# Shaping a nanobody against the antiterminator Rof

The target is Rof, a transcriptional antiterminator from sulfur-oxidizing symbionts, or possibly one domain of it: MSNYKPVSCDLHSQYELYAMHKTPITIQLRGNTAPLEGIIRDIRIMDNAEFLILSGTSDDENFIRLDTIRQVTPTGDADV

The starting nanobody is: QVQLQESGGGLVQAGESLRLSCAASGGTSSIEAMGWFRQAPGKEREFVASILVDTGNSYAMDFVKGRFTISRDNSKNTLYLQMNSLKPEDTAVYYCAASVAAVIGPSGSYYKYWGQGTQVTVSS

The two are predicted to dock like this:
């Protein structure tokens, strides 16, 4: 049985705005894993759970179930 | 603490098949995803495939599509990698990994637990 609990509508909308604007973001996951960085490509429903599709600097995509996310923040300035 | 133990490696000829197993034990209820990585001599570790524990959603790299299939037996807490049509370039140590986060894909950074690896050697 999935442990998935839906995230709030406000959070879902925030992620959709990040995707629309192609905002570089950093995702901190539950369980003290290393954070993931990239661009949100889409938010998709699969098997009654929502997934964030994160694209990094290559064509590699990671599928992140929304309830495993502790925090999403815009990646800070790059000095570039 | 989660422990992962791989088995099923060995020496095979090109074109043959192997099935790797990874038995998970300990606090396995915290595991949300499992995957396979491999490392050939002198190369960096590379992602092969991963799978979500609850739903079975999986992701595999293009270089193994059609040849390797990842699967899991939930009742035995065992991850499998069926490797068909093996080539010499598949020679590597294969590692099982597990994450407490429900993420699949090529990044290794979210994997908390790793096995000791099992050697696969494919002779021409």
């Amino acid at each position: 049985m999935s442990n998935y609990k839906p995230v709030s509508c406000d959070l879902h909308s925030q992620y959709e705005l990040y995707a629309m604007h192609k905002t570089p973001i950093t995702i901190q996951l539950r369980g003290n894993t290393a954070p993931l960085e990239g661009i949100i490509r889409d938010i998709r429903i699969m098997d009654n759970a929502e997934f964030l599709i994160l694209s990094g600097t290559s064509d590699d995509e990671n599928f992140i179930r929304l309830d495993t996310i502790r925090q999403v923040t815009p990646t800070g300035d790059a000095d570039v | 603490q989660v422990q992962l133990q791989e088995s099923g490696g060995g020496l095979v000829q090109a074109g043959e098949s192997l099935r790797l197993s990874c038995a998970a034990s300990g606090g396995t209820s915290s595991i949300e995803a499992m995957g396979w990585f491999r490392q050939a001599p002198g190369k960096e570790r590379e992602f092969v495939a991963s799978i979500l524990v609850d739903t079975g959603n999986s992701y595999a790299m293009d270089f193994v599509k059609g040849r390797f299939t990842i699967s899991r037996d939930n009742s035995k807490n065992t991850l499998y990698l069926q490797m068909n049509s093996l080539k010499p370039e598949d020679t590597a140590v294969y590692y099982c990994a597990a994450s407490v986060a429900a993420v699949i894909g090529p990044s290794g950074s979210y994997y908390k637990y790793w096995g000791q690896g099992t050697q696969v050697t494919v002779s021409s």

At the starting site, the nanobody's CDR3 loop pairs backbone to backbone with Rof's strand at Phe63 and Arg65, and reaches Rof's Leu29, Leu36, Asp60 and helical Thr68. CDR2 rests on Rof's Phe51 and Phe63, while the nanobody's Glu32 and Asp54 form salt bridges with Rof's Arg65.

However plausible they look, all structures and binding effects here are predictions, not measurements. Numbering is sequential along each chain, not by an antibody scheme. Every mutation is in the nanobody, and each mutant is built on and compared with the baseline, the best design so far.

## CDR3 and the target's strands

Problem: What does Tyr59Arg/Ala102Ser/Ser107Leu do to the starting design?

Solution: It underperforms badly in silico, and the model cannot place it reliably. In the baseline, Tyr59 lies against Rof's Phe63, Ala102 bonds to Rof's Arg65 and Thr68, and the Ser107 backbone bonds to Rof's Asn62. With all these positions changed together, the cause is unclear.

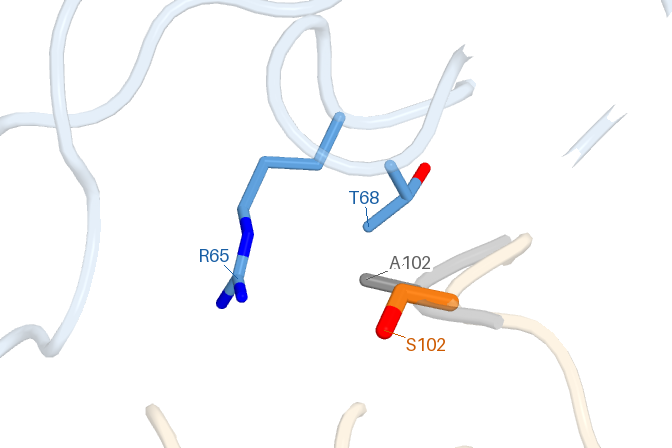
Ala102Ser beside Rof's Arg65 and Thr68, with the old side chain gray, the new one orange and target residues blue. Each close-up shows one of several predicted models, with close polar atoms joined by dashes; some don't hold up in repeat predictions, and the text doesn't count them.

Problem: How does Ile31Leu/Ser107Arg compare?

Solution: It outperforms the baseline in silico and replaces it. Position 31, in CDR1, makes no lasting contact either way. Arg107 keeps the backbone bond to Rof's Asn62, and adds packing on Rof's Gly56 and a salt bridge to Rof's Asp60. A long, positive side chain plausibly suits this acidic loop. Elsewhere, the nanobody's Thr55 gains contact with Rof's Arg65 and its Val103 with Rof's Leu36, while the salt bridges to Arg65 and Ala101's packing on Rof's Leu29 lapse.

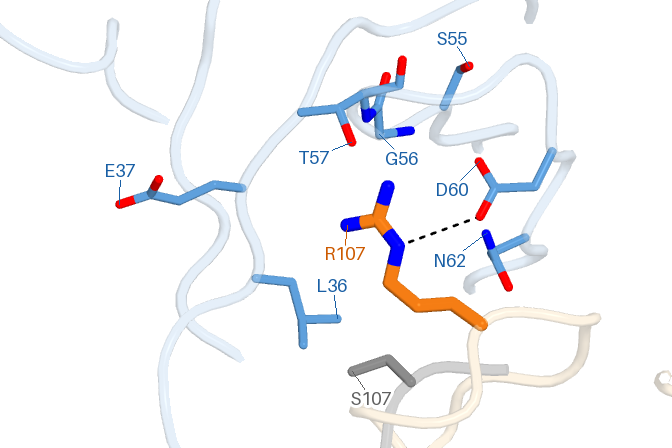
Ser107Arg near Rof's Gly56, Asp60 and Asn62.

Problem: What follows from Ser58Lys/Ala102Ile?

Solution: The mutant is far less likely to bind, by the model, and has no dependable pose. Ser58 only grazes Rof's Met46, while Ala102 sits against Rof's Thr68. Both replacements are bulkier, so crowding is possible.

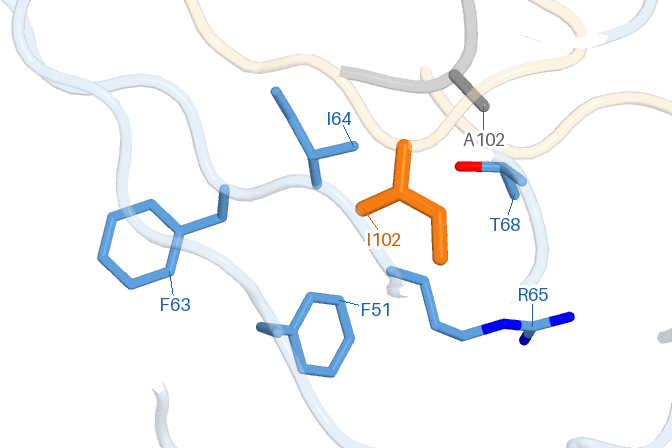
Ala102Ile near Rof's Phe63, Arg65 and Thr68.

Problem: How does Ala101Ser/Arg107Leu fare?

Solution: These mutations are expected to hurt greatly, leaving the complex uncertain. Leucine cannot reproduce Arg107's salt bridge to Rof's Asp60, and serine puts a polar group where Ala101 brushes Rof's Leu29 and Thr33. Either could contribute.

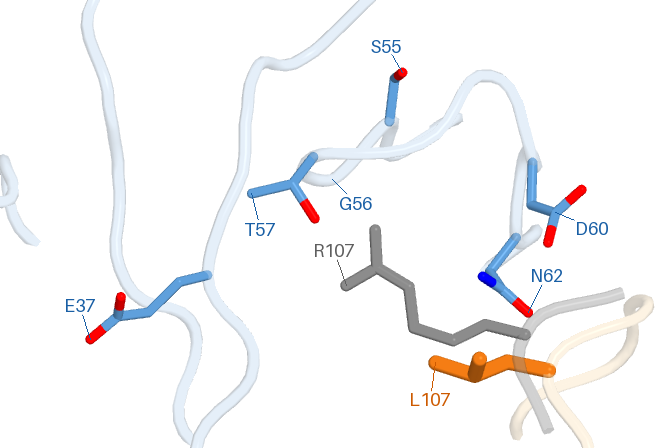
Arg107Leu near Rof's Gly56, Asp60 and Asn62.

Problem: What is the effect of Arg107Lys/Tyr110Leu?

Solution: In silico it underperforms by a wide margin, with no trustworthy placement. Lysine keeps the charge but lacks arginine's broad, hydrogen-bonding tip for Rof's Asp60. Leucine removes the Tyr110 ring that covers Rof's Leu36 and Asn62. Keeping charge and hydrophobicity is apparently not enough.

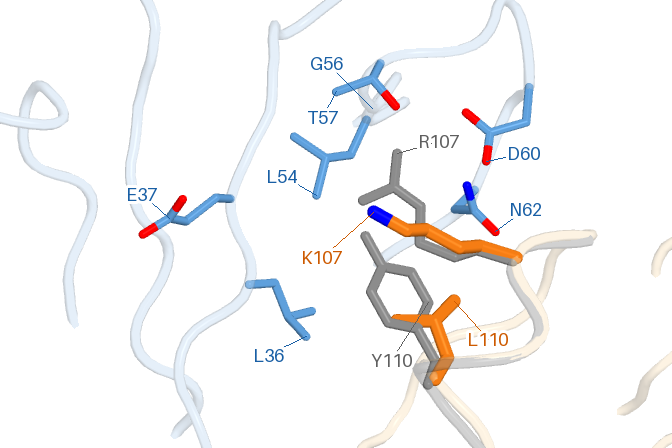
Arg107Lys/Tyr110Leu laid onto the baseline pose, near Rof's Leu36, Asp60 and Asn62.

Problem: And Leu52Ile/Tyr110Arg?

Solution: By the model, binding becomes much less likely, and no clear pose emerges. Leu52 rests on Rof's Phe51, where isoleucine's different branching may fit poorly. Arg110 would bring a charge to Rof's nonpolar Leu36.

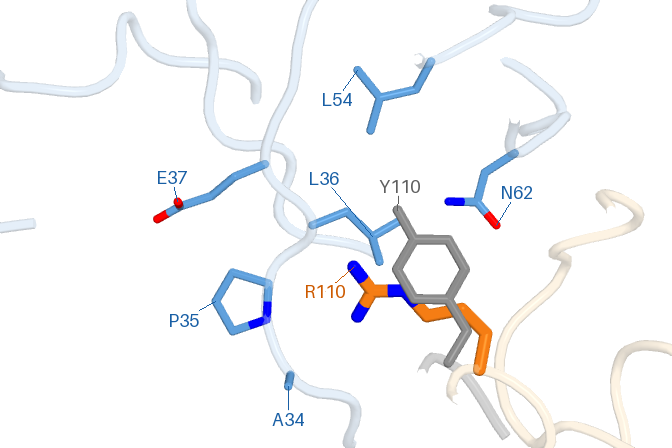
Tyr110Arg near Rof's Leu36, Glu37 and Asn62.

## CDR2 and the surface around Phe51

Problem: Where does Thr55Ile/Ile104Thr/Gly105Met lead?

Solution: The combination is expected to hurt severely, and its position on Rof is unresolved. Thr55 lies against Rof's Arg65, and Ile104 both pairs with and packs on Rof's Phe63. Threonine offers that ring less nonpolar surface, while methionine adds bulk where Gly105 skims Rof's Glu61 and Asn62.

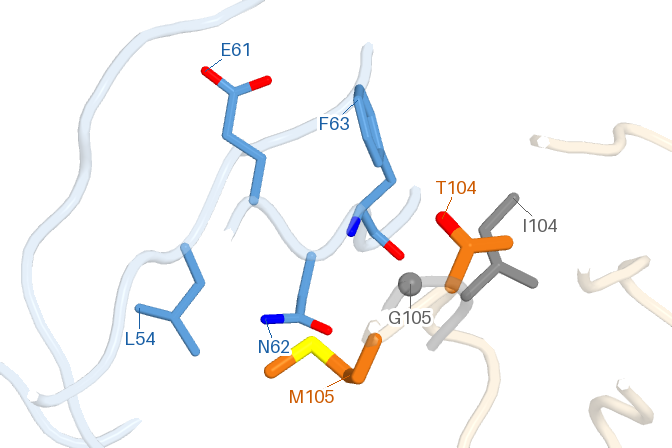
Ile104Thr/Gly105Met laid onto the baseline pose, near Rof's Glu61, Asn62 and Phe63.

Problem: What comes of Asn57Thr/Ala101Ile?

Solution: This mutant is more likely to bind, by the model, and becomes the baseline. Like asparagine, Thr57 hydrogen-bonds to Rof's Asp47 and touches Rof's Phe51, but it also packs on Rof's Met46 and Asp47. Its hydroxyl and methyl seem suited to this mixed patch.

Ile101 turns alanine's glancing contact into packing on Rof's Leu29, Thr33 and Leu36, a largely nonpolar surface. The nanobody's Asp54 regains its salt bridge to Rof's Arg65, while Thr55 and Val103 lose the packing they had gained. Either mutation, or both, may be responsible.

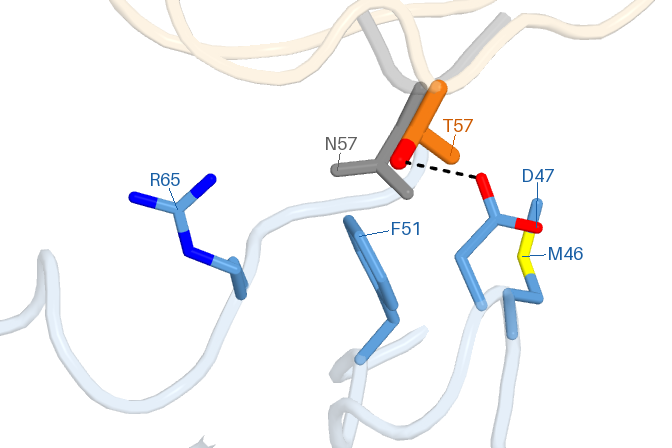
Asn57Thr near Rof's Met46, Asp47 and Phe51.

Problem: How does the model judge Thr55Ile/Thr57Ser/Tyr110Gln?

Solution: It underperforms heavily in silico and finds no convincing pose. Thr55 is now only lightly in touch with Rof's Arg65. The likelier costs are the Thr57 methyl, beside Rof's Met46 and Phe51, and the Tyr110 ring, over Rof's Leu36.

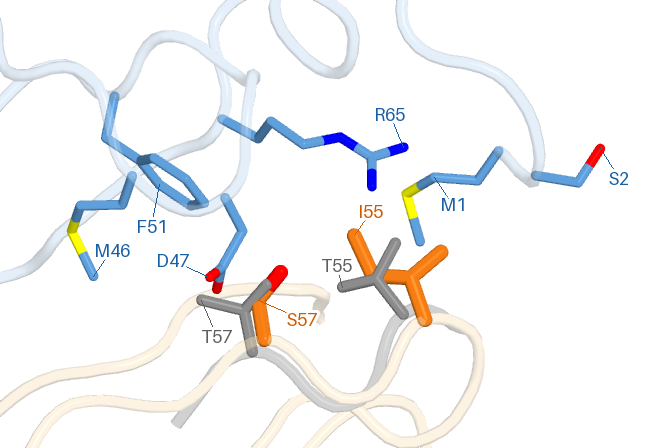
Thr55Ile/Thr57Ser near Rof's Met46, Asp47, Phe51 and Arg65.

Problem: What about Thr55Val/Thr57Ser?

Solution: It is far less likely to bind, by the model. Val55 grazes Rof's Arg65 just as threonine does. Ser57 keeps the hydrogen bond to Rof's Asp47 but loses the packing on Rof's Met46, Asp47 and Phe51. This suggests that threonine's methyl matters, although a cost from valine cannot be excluded.

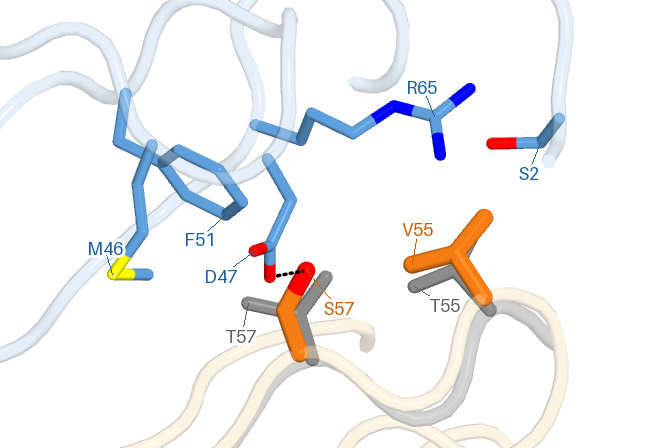
Thr55Val/Thr57Ser beside Rof's Met46, Asp47, Phe51 and Arg65.

## CDR3 from the Asp60 loop to the helix

Problem: What happens with Gly105Leu/Pro106His?

Solution: The pair is expected to hurt a great deal, and the model settles on no pose. Gly105 passes close to Rof's Glu61 and Asn62, and Pro106 rests on Rof's Asp60 and Glu61. Glycine and proline have unusual backbone preferences, so replacing them may reshape the loop.

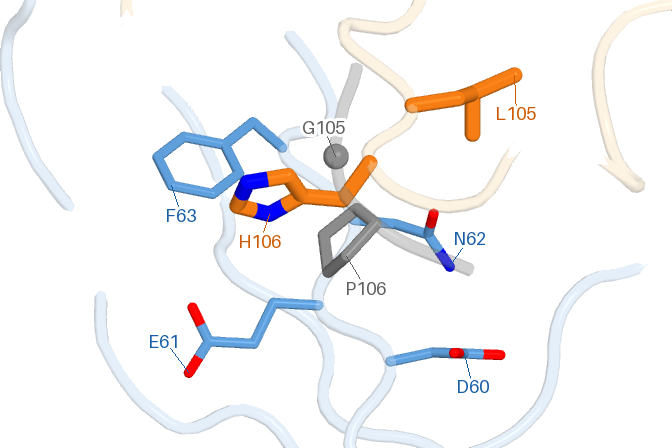
Gly105Leu/Pro106His near Rof's Asp60, Glu61 and Asn62.

Problem: How does Tyr59Arg/Arg107Pro perform?

Solution: It underperforms sharply in silico, without a credible complex. In this baseline, Arg107 bonds to the backbone of Rof's Glu37 as well as to Rof's Asp60 and Asn62. Proline has neither its charge nor a backbone NH. Arg59 also removes an aromatic partner from Rof's Phe63.

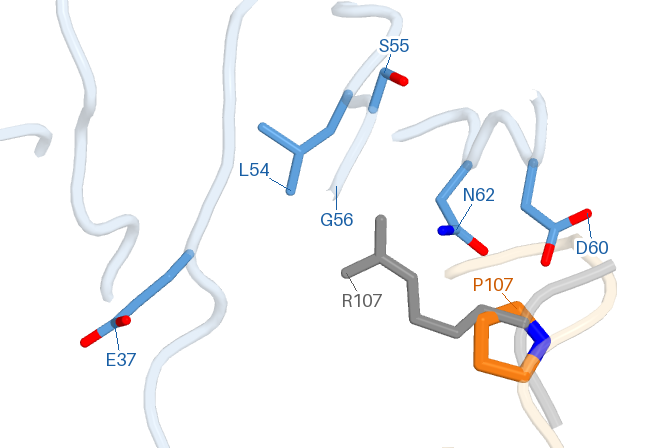
Arg107Pro near Rof's Glu37, Asp60 and Asn62.

Problem: What does Val100Asn/Tyr110Glu bring?

Solution: The model makes this mutant much less likely to bind and cannot position it firmly. Val100 merely brushes Rof's Thr33. The stronger suspect is Glu110, which replaces the ring on Rof's Leu36 with a negative charge near Rof's Glu37.

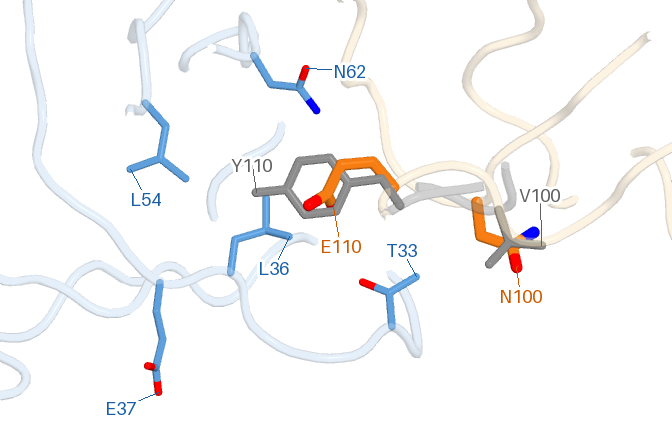
Val100Asn/Tyr110Glu near Rof's Thr33, Leu36 and Glu37.

Problem: What is the outcome of Ala102Ile/Tyr110Asn?

Solution: A large loss is expected, as these mutations hurt enough to leave the pose in doubt. Ala102 lightly touches Rof's Phe63, Ile64, Arg65 and Thr68, where isoleucine may fit awkwardly. Asn110 is small and polar, probably a poor cover for Rof's Leu36.

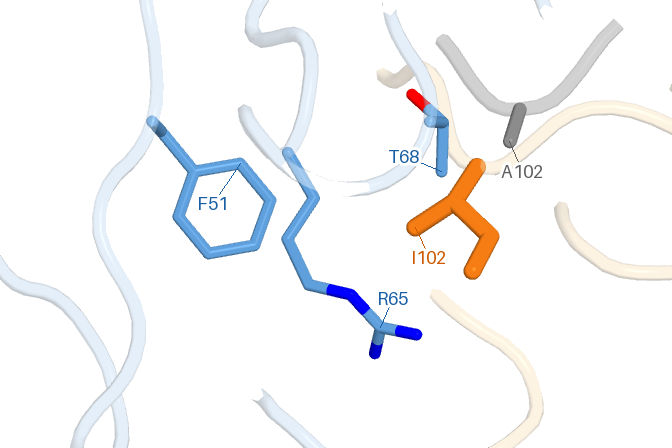
Ala102Ile near Rof's Phe51, Arg65 and Thr68.

## Both loops around Phe63

Problem: How does Thr57Asn/Ile104Leu/Arg107Lys stand?

Solution: It underperforms the baseline in silico. Leu104 preserves both backbone pairing and packing with Rof's Phe63. Asn57 retains only its contact with Rof's Phe51, and Lys107 only the backbone bond to Rof's Asn62. The nanobody's Asp54 also loses Rof's Arg65. These lost contacts plausibly explain the decline.

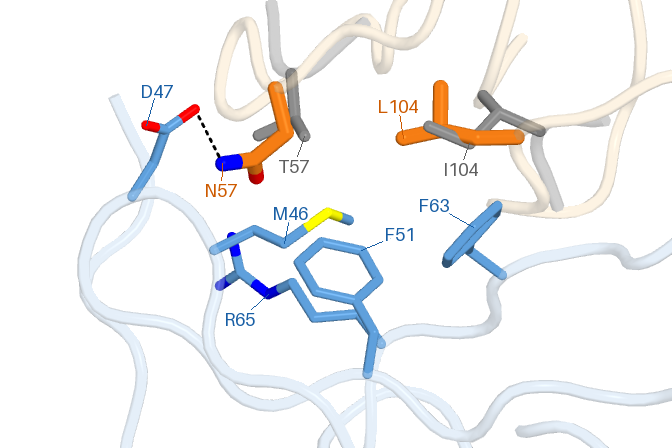
Thr57Asn/Ile104Leu near Rof's Met46, Asp47, Phe51 and Phe63.

Problem: What results from Tyr59Asn/Ile104Val/Arg107Ser?

Solution: Binding is far less likely, by the model, and the pose moves. Asn59 and Val104 still meet Rof's Phe63, and Asn59 adds a bond to the backbone of Rof's Glu61. Ser107 gains a further bond to Rof's Asn62 but gives up Rof's Asp60 and Glu37.

Ala102 and Pro106 pick up packing on Rof's Arg65 and Asn62, respectively, while Thr57 loses packing on Rof's Asp47 and Tyr110 on Rof's Asn62. The new contacts apparently do not compensate.

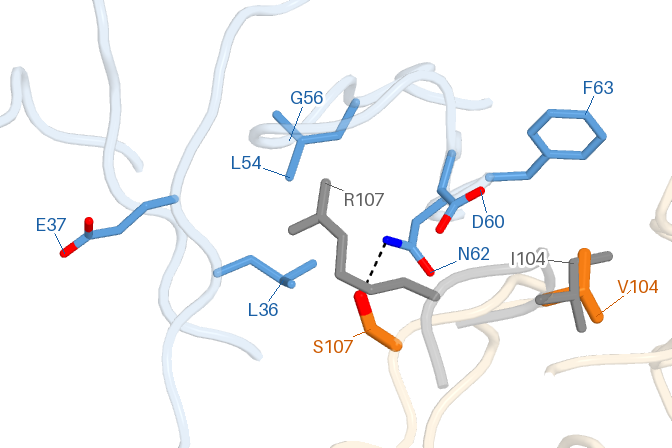
Ile104Val/Arg107Ser near Rof's Asp60, Asn62 and Phe63.

Problem: How does Gly105Ala/Arg107Tyr turn out?

Solution: It is expected to hurt markedly, with no reliable placement. Tyrosine cannot form a salt bridge with Rof's Asp60, and even alanine's methyl may disturb Gly105's close approach to Rof's Glu61 and Asn62.

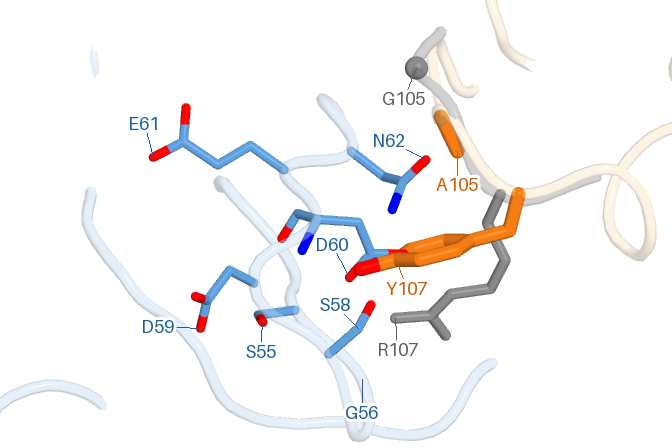
Gly105Ala/Arg107Tyr laid onto the baseline pose, near Rof's Asp60, Glu61 and Asn62.

Problem: What is the effect of Tyr59Leu/Val100Pro/Ala102Pro?

Solution: It outperforms the baseline in silico and is carried forward. Leu59 still packs on Rof's Phe63, so an aromatic ring seems unnecessary there. Pro100 has no persistent contact, whereas Pro102 turns a light touch into packing on Rof's Thr68. The prolines may stiffen CDR3 in a suitable shape, but no mutation is tested alone.

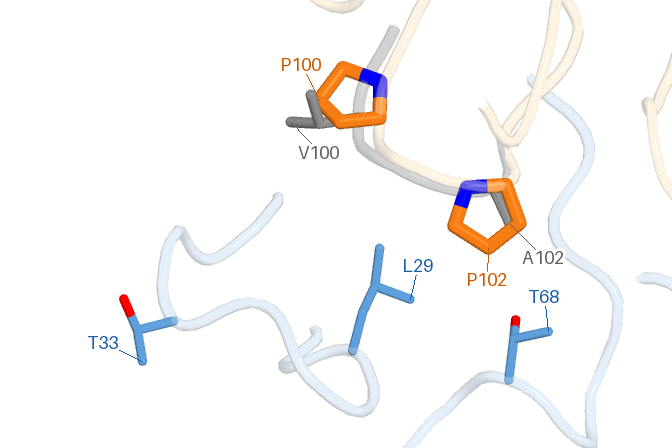
Val100Pro/Ala102Pro near Rof's Leu29, Thr33 and Thr68.

## The whole interface

The best design overall carries Ile31Leu/Asn57Thr/Tyr59Leu/Val100Pro/Ala101Ile/Ala102Pro/Ser107Arg. It far outperforms the start in silico, and its interface is predicted with confidence.

Its sequence is: QVQLQESGGGLVQAGESLRLSCAASGGTSSLEAMGWFRQAPGKEREFVASILVDTGTSLAMDFVKGRFTISRDNSKNTLYLQMNSLKPEDTAVYYCAASPIPVIGPRGSYYKYWGQGTQVTVSS

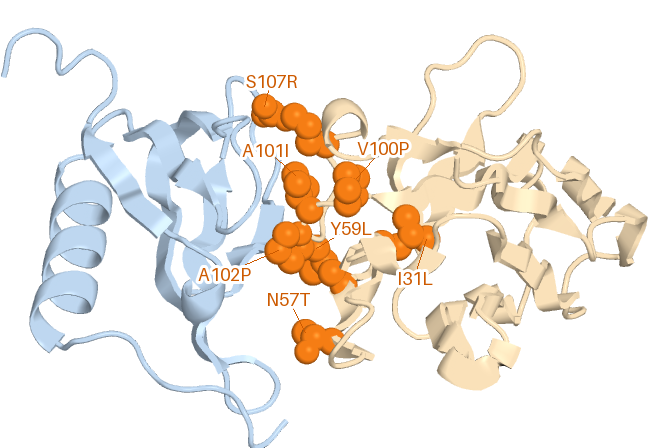
The final complex, with Rof pale blue, the nanobody pale orange and side chains that differ from the start as orange spheres.

## What Rof wants from a binder

The predictions favor a CDR3 that follows Rof's strand, with Ile104 paired to Rof's Phe63 and the Arg107 backbone bonded to Rof's Asn62. Around this they favor nonpolar packing: Ile101 on Rof's Leu29 and Leu36, Pro102 on Rof's Thr68, Val103 on Rof's Asn62 and Ile64, Pro106 on Rof's Asp60 and Glu61, and the Tyr110 ring on Rof's Leu36 and Asn62. Arginine is preferred at 107, although its salt bridge to Rof's Asp60 is not among the final design's contacts.

In CDR2, they favor Leu52 on Rof's Phe51, Leu59 on Rof's Phe63 and acidic Asp54 facing Rof's Arg65. Thr57 supplies both a hydrogen bond to Rof's Asp47 and packing on Rof's Met46 and Phe51.

They disfavor mutants that replace the nanobody's Gly105, Arg107 or Tyr110, put serine at 57, arginine at 59 or isoleucine at 102. Because mutations always come in groups, these warnings describe patterns rather than isolated effects.